# Substitutions in a nanobody against a TIGR02453 family protein

Target, a TIGR02453 family protein from Arcobacteraceae: MTFNGFKKEAIEFLIDLEMNNTKVWFENNRHIWEENILKPNVAFVEEMGETLEMLVPMINAKPKVSGSLFKIYRDTRFSKDKTPMKDKIGIIFWQGGAHRMQSASYYIFYNIEQYYIATGIRTFKPPLLKAYRKYIQNKTNARNLHKILEDIKQKGYKLPDPKYKRLPQGFKEEDEYSYLSKYNAMFGFVTYDIDDVFFTEEIVDKTFKVYQDMDNLREWLYELTLTVED

Starting nanobody (VHH): EVQLVESGGGLVQPGGSLRLSCAASGFPFSLWIMGWFRQAPGQEREFVALIKRKPSDTDYEDSAKGRFTISRDNAKNTVYLQMNSLKPEDTGVYFCAAAVFAPRKTEAYDYWGQGTQVTVSS

The predicted pose of the binder on its target:
């Protein structure tokens, strides 16, 4: 399957889904989702996966739902939003053998208004958070991350807000780069309004440029993940 | 069935004003981007203005800036173009159009009205 850009029909489907977010409606329109979202996303994963081998030879690019493609179904068990389907489409590529969400990763998400391109790890679960805090107590590791984050900002990309207002135990305000201890995630990102490029094969190169611009962060995070115990 | 119906065109003197309206039906109007295009005699259809889902989020071709204002009323499923300080070069058929993203190119718009004539002449 050749990737020729994401589809205008995908955006139209997401608009209609917002107005008709029920399981019955989705099942009656599943073929539209399959043709205009699933198949183009599978093709994107194949094309981008080959391109990403230039940065990570053993990149995980798995062109299937629960591989590189996130599920459209919402987990509503404890959510206030009880609509059964999500309002955005997500794609992930990751490095290494650990769970994709705890691995150094490349992301793209889109909804009816925007697409969002990111590199990093969106949330450190407790084992990774412990490893991260230990890792940045080494001054060289902390300095290197600081330089990487400054370079990402210099290129015009955004970073997440810190998670914690106070320093965790083992960090002091006078410590160089102590601000890094306030994060439980590390990624760079950029958001674009849906544009002509999104609907052409050029979106592959545009997205790859963003990943490439932030690839030092991916590498730093990968090295961090190798330090996670058990 | 999707319908876009323009109204409010007419003959006006240079420096005058007109307000165009476009009544929409048959699609989720509030979630679509709306635009105005014009076609002068012997010319191709050209971008004038667009308004995104957020009404404060607008874009204008250069000659329209400061003179034209696009707005939308989602409760009435209607988009407007207020045209002030009109010039003879503003003469043409004005079309309302709808798209799912905000391009200046005609090819990106999925639905079109039949148009309303605006003539600026002394």
């Amino acid at each position: 399957m050749t990737f020729n850009g994401f589809k205008k029909e995908a955006i139209e489907f997401l608009i209609d889904l917002e107005m008709n977010n029920t399981k019955v409606w989705f099942e009656n329109n599943r073929h539209i989702w399959e043709e205009n979202i699933l198949k183009p996303n599978v093709a994107f994963v194949e094309e981008m996966g080959e391109t990403l081998e230039m940065l990570v030879p053993m990149i995980n690019a798995k062109p299937k739902v629960s591989g590189s493609l996130f599920k459209i179904y919402r987990d509503t068990r404890f959510s206030k939003d009880k609509t059964p389907m999500k309002d955005k489409i997500g794609i992930i590529f990751w490095q290494g053998g650990a769970h994709r969400m705890q691995s150094a990763s490349y992301y793209i998400f889109y909804n009816i208004e925007q697409y969002y391109i990111a590199t990093g790890i969106r949330t450190f679960k407790p084992p990774l958070l412990k490893a991260y805090r230990k890792y940045i107590q080494n001054k060289t590791n902390a300095r290197n991350l600081h330089k990487i984050l400054e370079d990402i900002k210099q290129k015009g990309y955004k970073l997440p807000d810190p998670k914690y207002k106070r320093l965790p135990q083992g960090f002091k305000e006078e410590d160089e780069y102590s601000y890094l201890s306030k994060y439980n995630a590390m990624f760079g990102f950029v958001t674009y309004d849906i544009d002509d490029v999104f609907f052409t094969e050029e979106i592959v190169d545009k997205t790859f440029k963003v990943y490439q611009d932030m690839d030092n962060l991916r590498e730093w995070l990968y090295e961090l993940t190798l330090t996670v115990e058990d | 069935e999707v319908q876009l119906v323009e109204s409010g065109g007419g003959l006006v003197q240079p420096g005058g004003s007109l307000r165009l309206s476009c009544a929409a039906s048959g699609f989720p109007f509030s979630l679509w981007i709306m635009g105005w295009f014009r076609q002068a005699p012997g010319q191709e259809r050209e971008f004038v203005a667009l308004i995104k889902r957020k009404p404060s989020d607008t874009d204008y071709e250069d000659s329209a800036k400061g003179r034209f204002t696009i707005s939308r009323d989602n409760a009435k499923n209607t988009v407007y173009l207020q045209m002030n300080s009109l010039k003879p070069e503003d003469t043409g058929v004005y079309f309302c159009a709808a798209a799912v993203f905000a391009p200046r190119k005609t090819e990106a718009y999925d639905y079109w009205g039949q148009g309303t004539q605006v003539t600026v002449s002394s």

The target site joins a helical face, running from Lys8 to Met19, to a loop at Ile112 and Glu113 and a stretch of acidic and hydrophobic residues from Asp193 to Phe199. In the starting nanobody, Pro28, Leu31 and Trp32 of CDR1 lie against the helix with Val100 of CDR3. Arg53 of CDR2 reaches the loop, while Lys52 and Phe101 meet the third stretch.

Structures and effects alike are computed rather than measured, each effect coming from a comparison of predicted interfaces. Every mutant is built on and judged against the incumbent, the best design so far. Numbering is sequential along each chain and follows no antibody scheme.

## The CDR loops across the site

F101Y is predicted to be beneficial. Binder Phe101 rests against target Lys8, Ile194, Asp195, Asp196 and Phe199. Tyrosine keeps all but the Lys8 contact and adds a hydrogen bond to Asp196, which also gains a salt bridge from binder Lys105. A ring tipped with a hydroxyl plausibly suits a patch that is part hydrophobic and part acidic. This mutant becomes the incumbent.

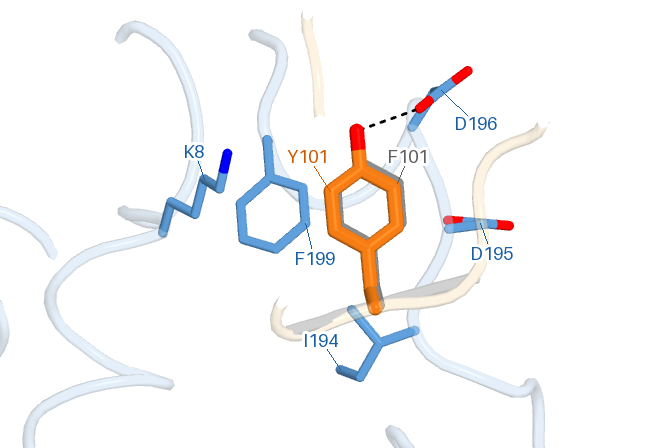
F101Y, with the old side chain in gray, the new one in orange, and target Lys8, Ile194, Asp195, Asp196 and Phe199 in blue. These views use one predicted model apiece and draw its polar contacts as dashes; the text counts only contacts that most of the models share.

Together, W32Q, R53F and D110A are expected to reduce affinity sharply. In the incumbent, Trp32 touches target Ile15, Arg53 hydrogen-bonds to the backbone of target Ile112, and Asp110 pairs with target Lys8. The mutant cannot be placed reliably on the target, so its contacts offer no explanation and no single substitution can be blamed.

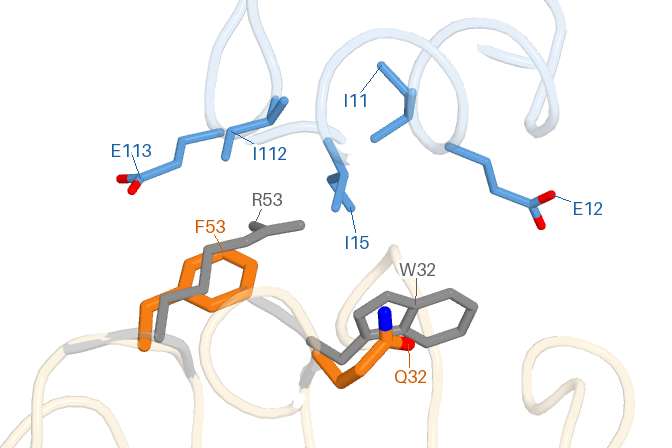
R53F and W32Q, laid onto the incumbent's pose, with target Ile11, Glu12, Ile15, Ile112 and Glu113.

## CDR3 beside target Lys8 and Glu12

D110Y is predicted to be neutral. Binder Asp110 forms a salt bridge with target Lys8 but also sits near the like charge of Glu12. Tyrosine simply lies against both. Binder Tyr101 regains contact with Lys8, while Ala108 loses its backbone hydrogen bond to that residue. Gains and losses may cancel, and the incumbent stays.

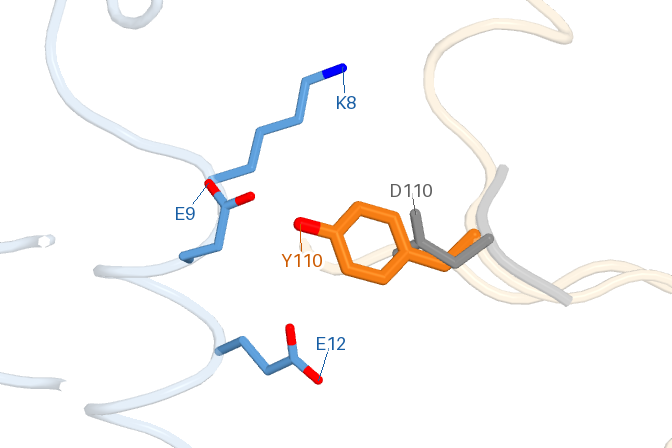
D110Y beside target Lys8, Glu9 and Glu12.

At the same position, D110S is expected to enhance affinity. Serine gives up the salt bridge to target Lys8 and hydrogen-bonds to Glu12. Since tyrosine also removes the negative charge without a net gain, the small size of serine or its hydrogen bond may matter as well as relief from repulsion. Ser110 is carried forward.

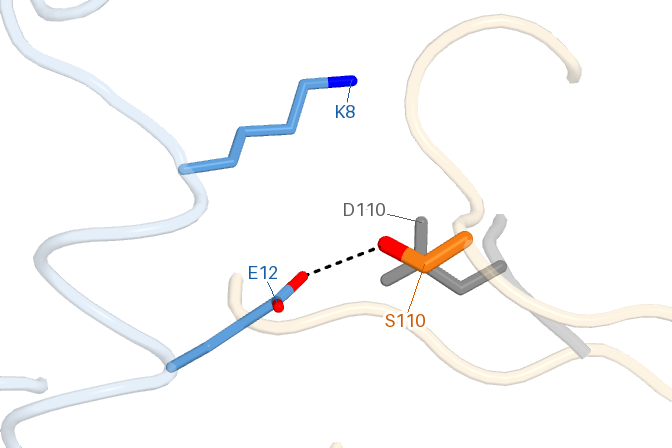
D110S with target Lys8 and Glu12.

## CDR2 at the target loop

R53V is predicted to impair binding severely. Binder Arg53 lies along target Ile112 and Glu113 and hydrogen-bonds to the Ile112 backbone. Valine makes no lasting contact, and binder Leu31 also loses touch with target Glu18. A short, nonpolar side chain probably cannot span the gap to this loop, and it has no hydrogen bond to offer. Arg53 stays.

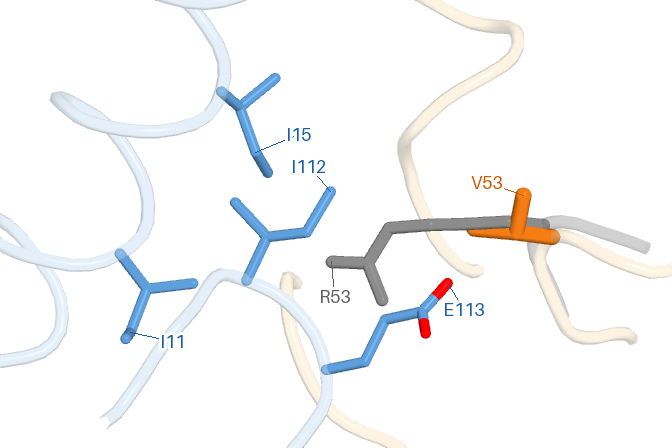
R53V with target Ile11, Ile15, Ile112 and Glu113.

## CDR1 and CDR3 along the helix and around target Asp196

The mutant carrying L31F, Y101F and S110R ranks lower than the incumbent. Its Phe31 meets target Ile15, Glu18 and Met19 as leucine does, and its Arg110 replaces a hydrogen bond to target Glu12 with a salt bridge. Phe101 keeps the ring contacts but loses the hydrogen bond to target Asp196. That loss is a plausible cause given the F101Y result, although this mutant does not separate the three substitutions.

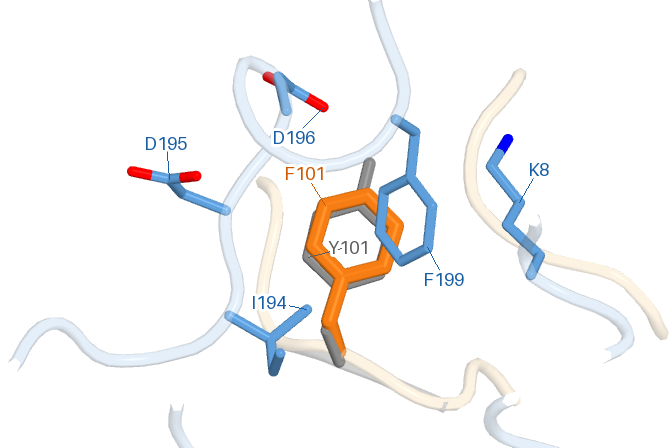
Y101F among target Lys8, Ile194, Asp195, Asp196 and Phe199.

T106V is expected to leave affinity essentially unchanged. Neither threonine nor valine at this CDR3 position keeps a contact with the target. A salt bridge appears between binder Lys52 and target Asp193, but it brings no clear advantage, and Thr106 is retained.

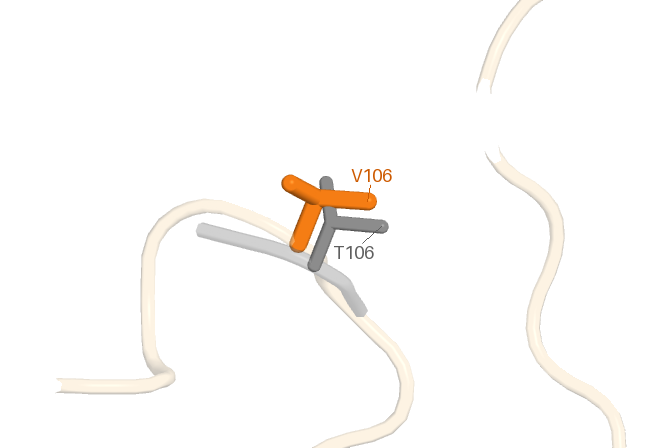
T106V, with no target residue near enough to be drawn.

Y101I is predicted to be strongly deleterious. It removes the binder ring that spans target Lys8, Ile194 through Asp196, and Phe199, along with the hydroxyl available to Asp196. No dependable binding arrangement emerges for the mutant, so the importance of those features is inferred from the incumbent alone.

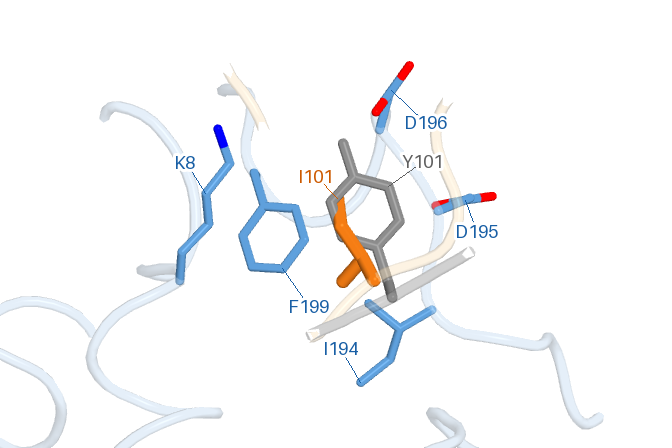
Y101I with target Lys8, Ile194, Asp195, Asp196 and Phe199.

Combining Y101I with K105R and S110R is expected to hurt greatly. Of the target residues that tyrosine reaches, Ile101 touches only Ile194. Binder Arg105 preserves the salt bridge that lysine makes with target Asp196, and Arg110 forms one with Glu12 in place of serine's hydrogen bond. These charge pairs apparently cannot make up for the missing ring.

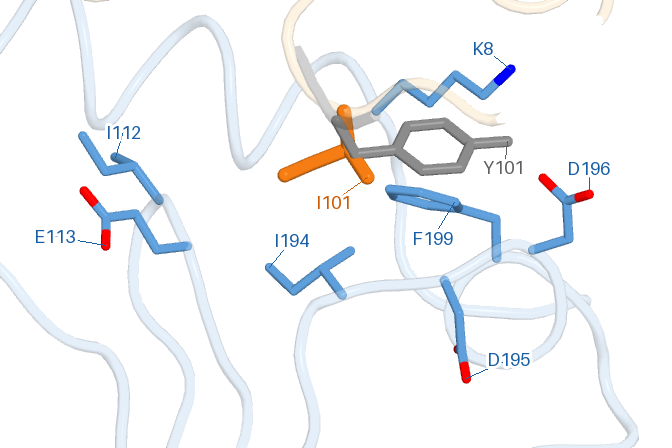
Y101I with target Lys8, Ile112, Glu113, Ile194 through Asp196, and Phe199.

With W32Y, Y101L and A108D, the nanobody ranks far lower. In the incumbent, Trp32 leans on target Glu12 and Ile15, Tyr101 covers the patch around Asp196, and Ala108 only grazes Lys8. The mutant's placement is too uncertain to assign new contacts. The result fits a need for an aromatic residue at 101, but the other substitutions may contribute.

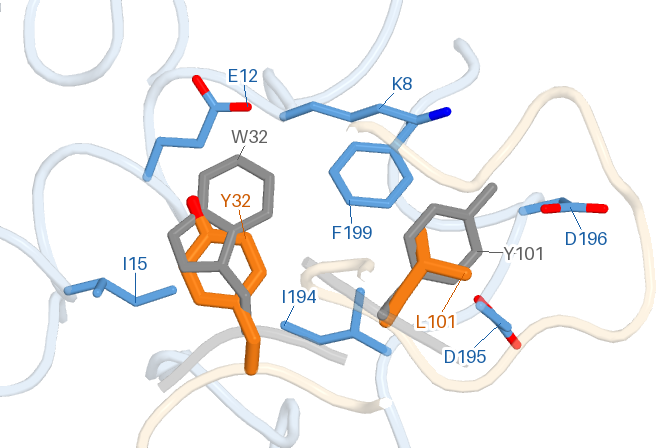
Y101L and W32Y with target Lys8, Glu12, Ile15, Ile194 through Asp196, and Phe199.

A large reduction in affinity is expected from V100W. Binder Val100 nestles against Ile11, Glu12 and Ile15 on the target helix. Tryptophan may be too bulky for that space, though the mutant yields no trustworthy pose in which to check. The incumbent still carries only F101Y and D110S.

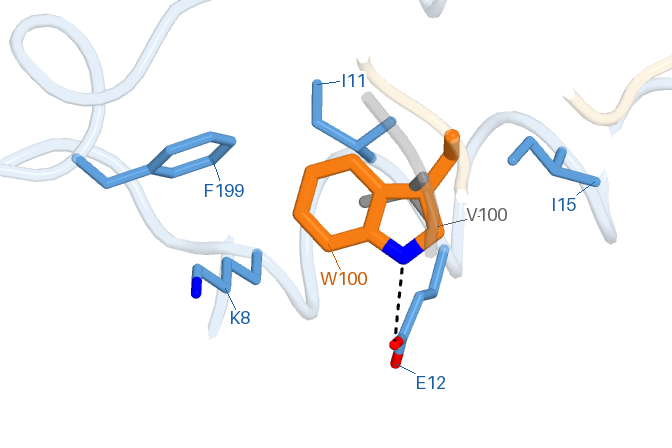
V100W with target Lys8, Ile11, Glu12, Ile15 and Phe199.

As a set, L31K, S56D and P103S are predicted to improve binding. Binder Lys31 keeps leucine's contact with target Ile15, gives up Met19 and forms a salt bridge with Glu18. Ser103 hydrogen-bonds to target Asp196, where proline has no stable contact, while position 56 in CDR2 has no consistent partner before or after. Binder Lys105 also settles against Asp196, and Trp32 leaves Ile15. The new polar contacts seem suited to this acidic surface, but this mutant cannot apportion the credit. All three substitutions enter the incumbent.

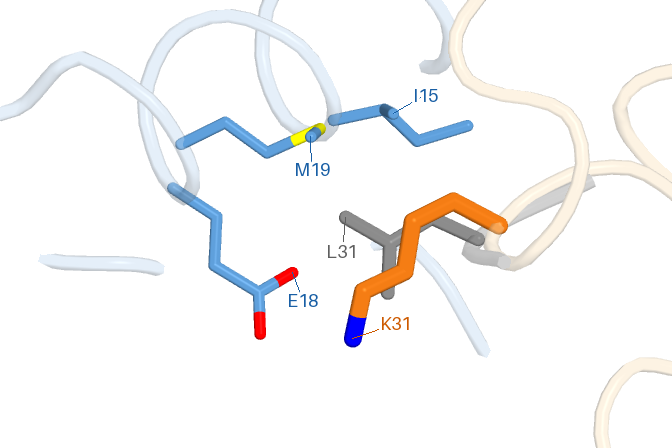
L31K beside target Ile15, Glu18 and Met19.

The combination of W32Y, Y101S and S110F is predicted to be highly deleterious. Binder Ser101 retains only target Ile194 and Phe199, losing the hydrogen bond to Asp196. Tyr32 reaches target Ile15 and hydrogen-bonds to Glu12, which also gains a hydrogen bond from binder Tyr111. Phe110 rests on Glu12, whereas serine now only brushes Lys8. Meanwhile, binder Arg53 loses its packing against Ile112, and Val100 against Glu12 and Ile15. The new contacts around Glu12 appear to be poor compensation for these wider losses.

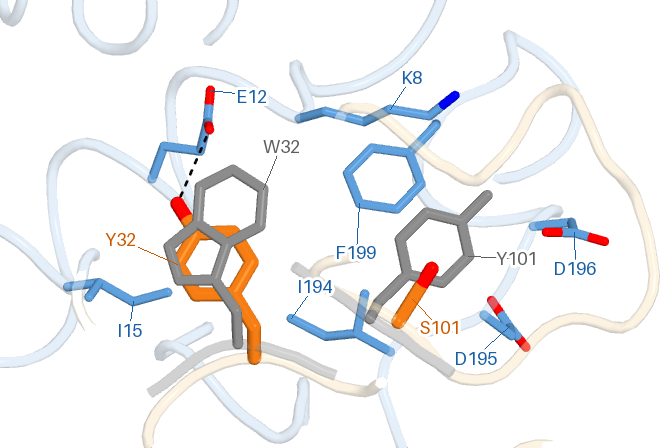
Y101S and W32Y with target Lys8, Glu12, Ile15, Ile194 through Asp196, and Phe199.

Y101I alone, now made in the incumbent that carries Ser103, ranks far lower. Isoleucine touches target Ile194, Asp196 and Phe199 but loses Lys8, Asp195 and the hydrogen bond. Binder Lys105 no longer packs against Asp196, although Trp32 recovers target Ile15 and Ser110 its hydrogen bond to Glu12. Hydrophobic character alone therefore seems insufficient at 101, and tyrosine stays.

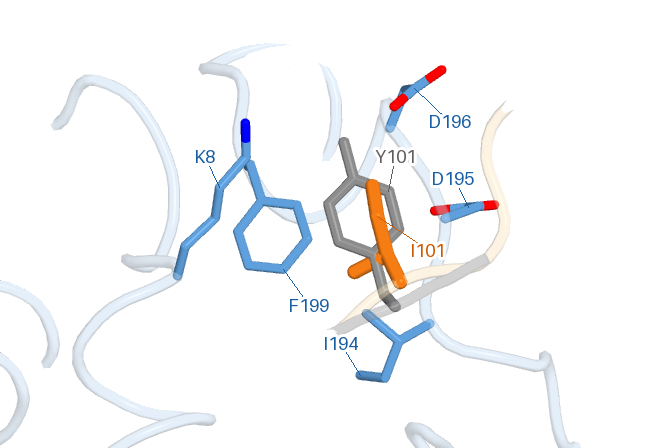
Y101I among target Lys8, Ile194, Asp195, Asp196 and Phe199.

The reversion K31L is expected neither to help nor to hurt. Leucine keeps target Ile15 and trades the Glu18 salt bridge for contact with Met19, while binder Trp32 regains Ile15. This suggests that the earlier gain owes more to P103S or S56D than to L31K. The hydrogen bond makes Ser103 the likelier source, but neither is tested alone. Lys31 is kept.

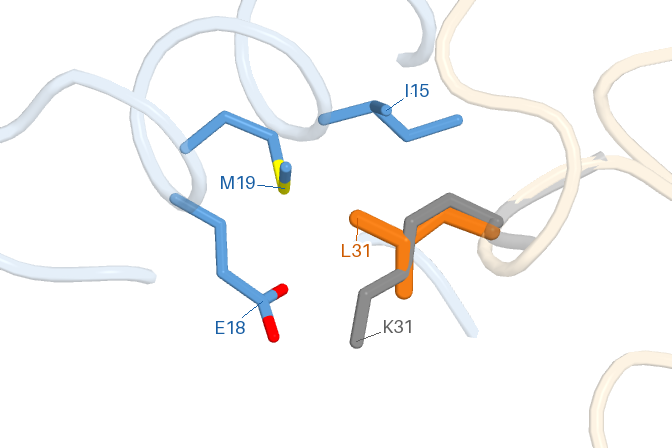
K31L beside target Ile15, Glu18 and Met19.

## The whole interface

The best design overall carries L31K, S56D, F101Y, P103S and D110S. It ranks far higher than the starting nanobody, and its interface is predicted with confidence.

Final nanobody: EVQLVESGGGLVQPGGSLRLSCAASGFPFSKWIMGWFRQAPGQEREFVALIKRKPDDTDYEDSAKGRFTISRDNAKNTVYLQMNSLKPEDTGVYFCAAAVYASRKTEAYSYWGQGTQVTVSS

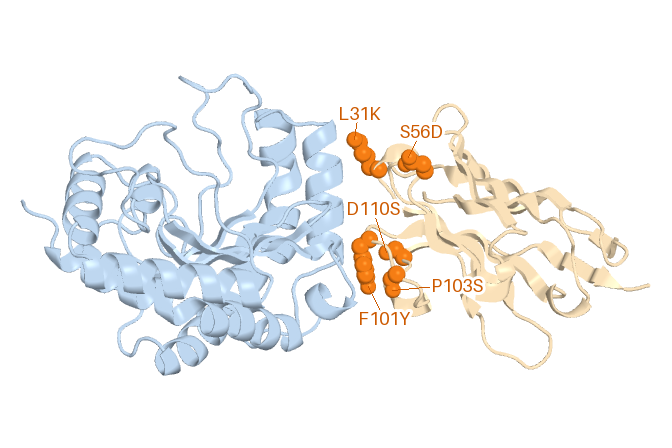
The final complex, with the target in pale blue, the binder in pale orange, and side chains that differ from the start as orange spheres.

The predictions favor a binder anchored by Tyr101, Val100 and Arg53. At 101 they favor an aromatic ring against target Ile194 and Phe199 with a hydroxyl for Asp196, which binder Ser103 and Lys105 also engage. At 100, compact valine suits the helix at target Ile11 and Ile15. At 53, long, positive arginine reaches the target Ile112 backbone and, in the final design, forms a salt bridge with Glu113.

At binder position 110, small, uncharged serine is preferred to aspartate or tyrosine, although its hydrogen bond to target Glu12 does not persist in the final design. Position 31 accepts leucine or lysine, and 106 accepts threonine or valine. The changes predicted to be worth avoiding are removing the ring at 101, crowding 100 with a bulky side chain, and making 53 short and nonpolar.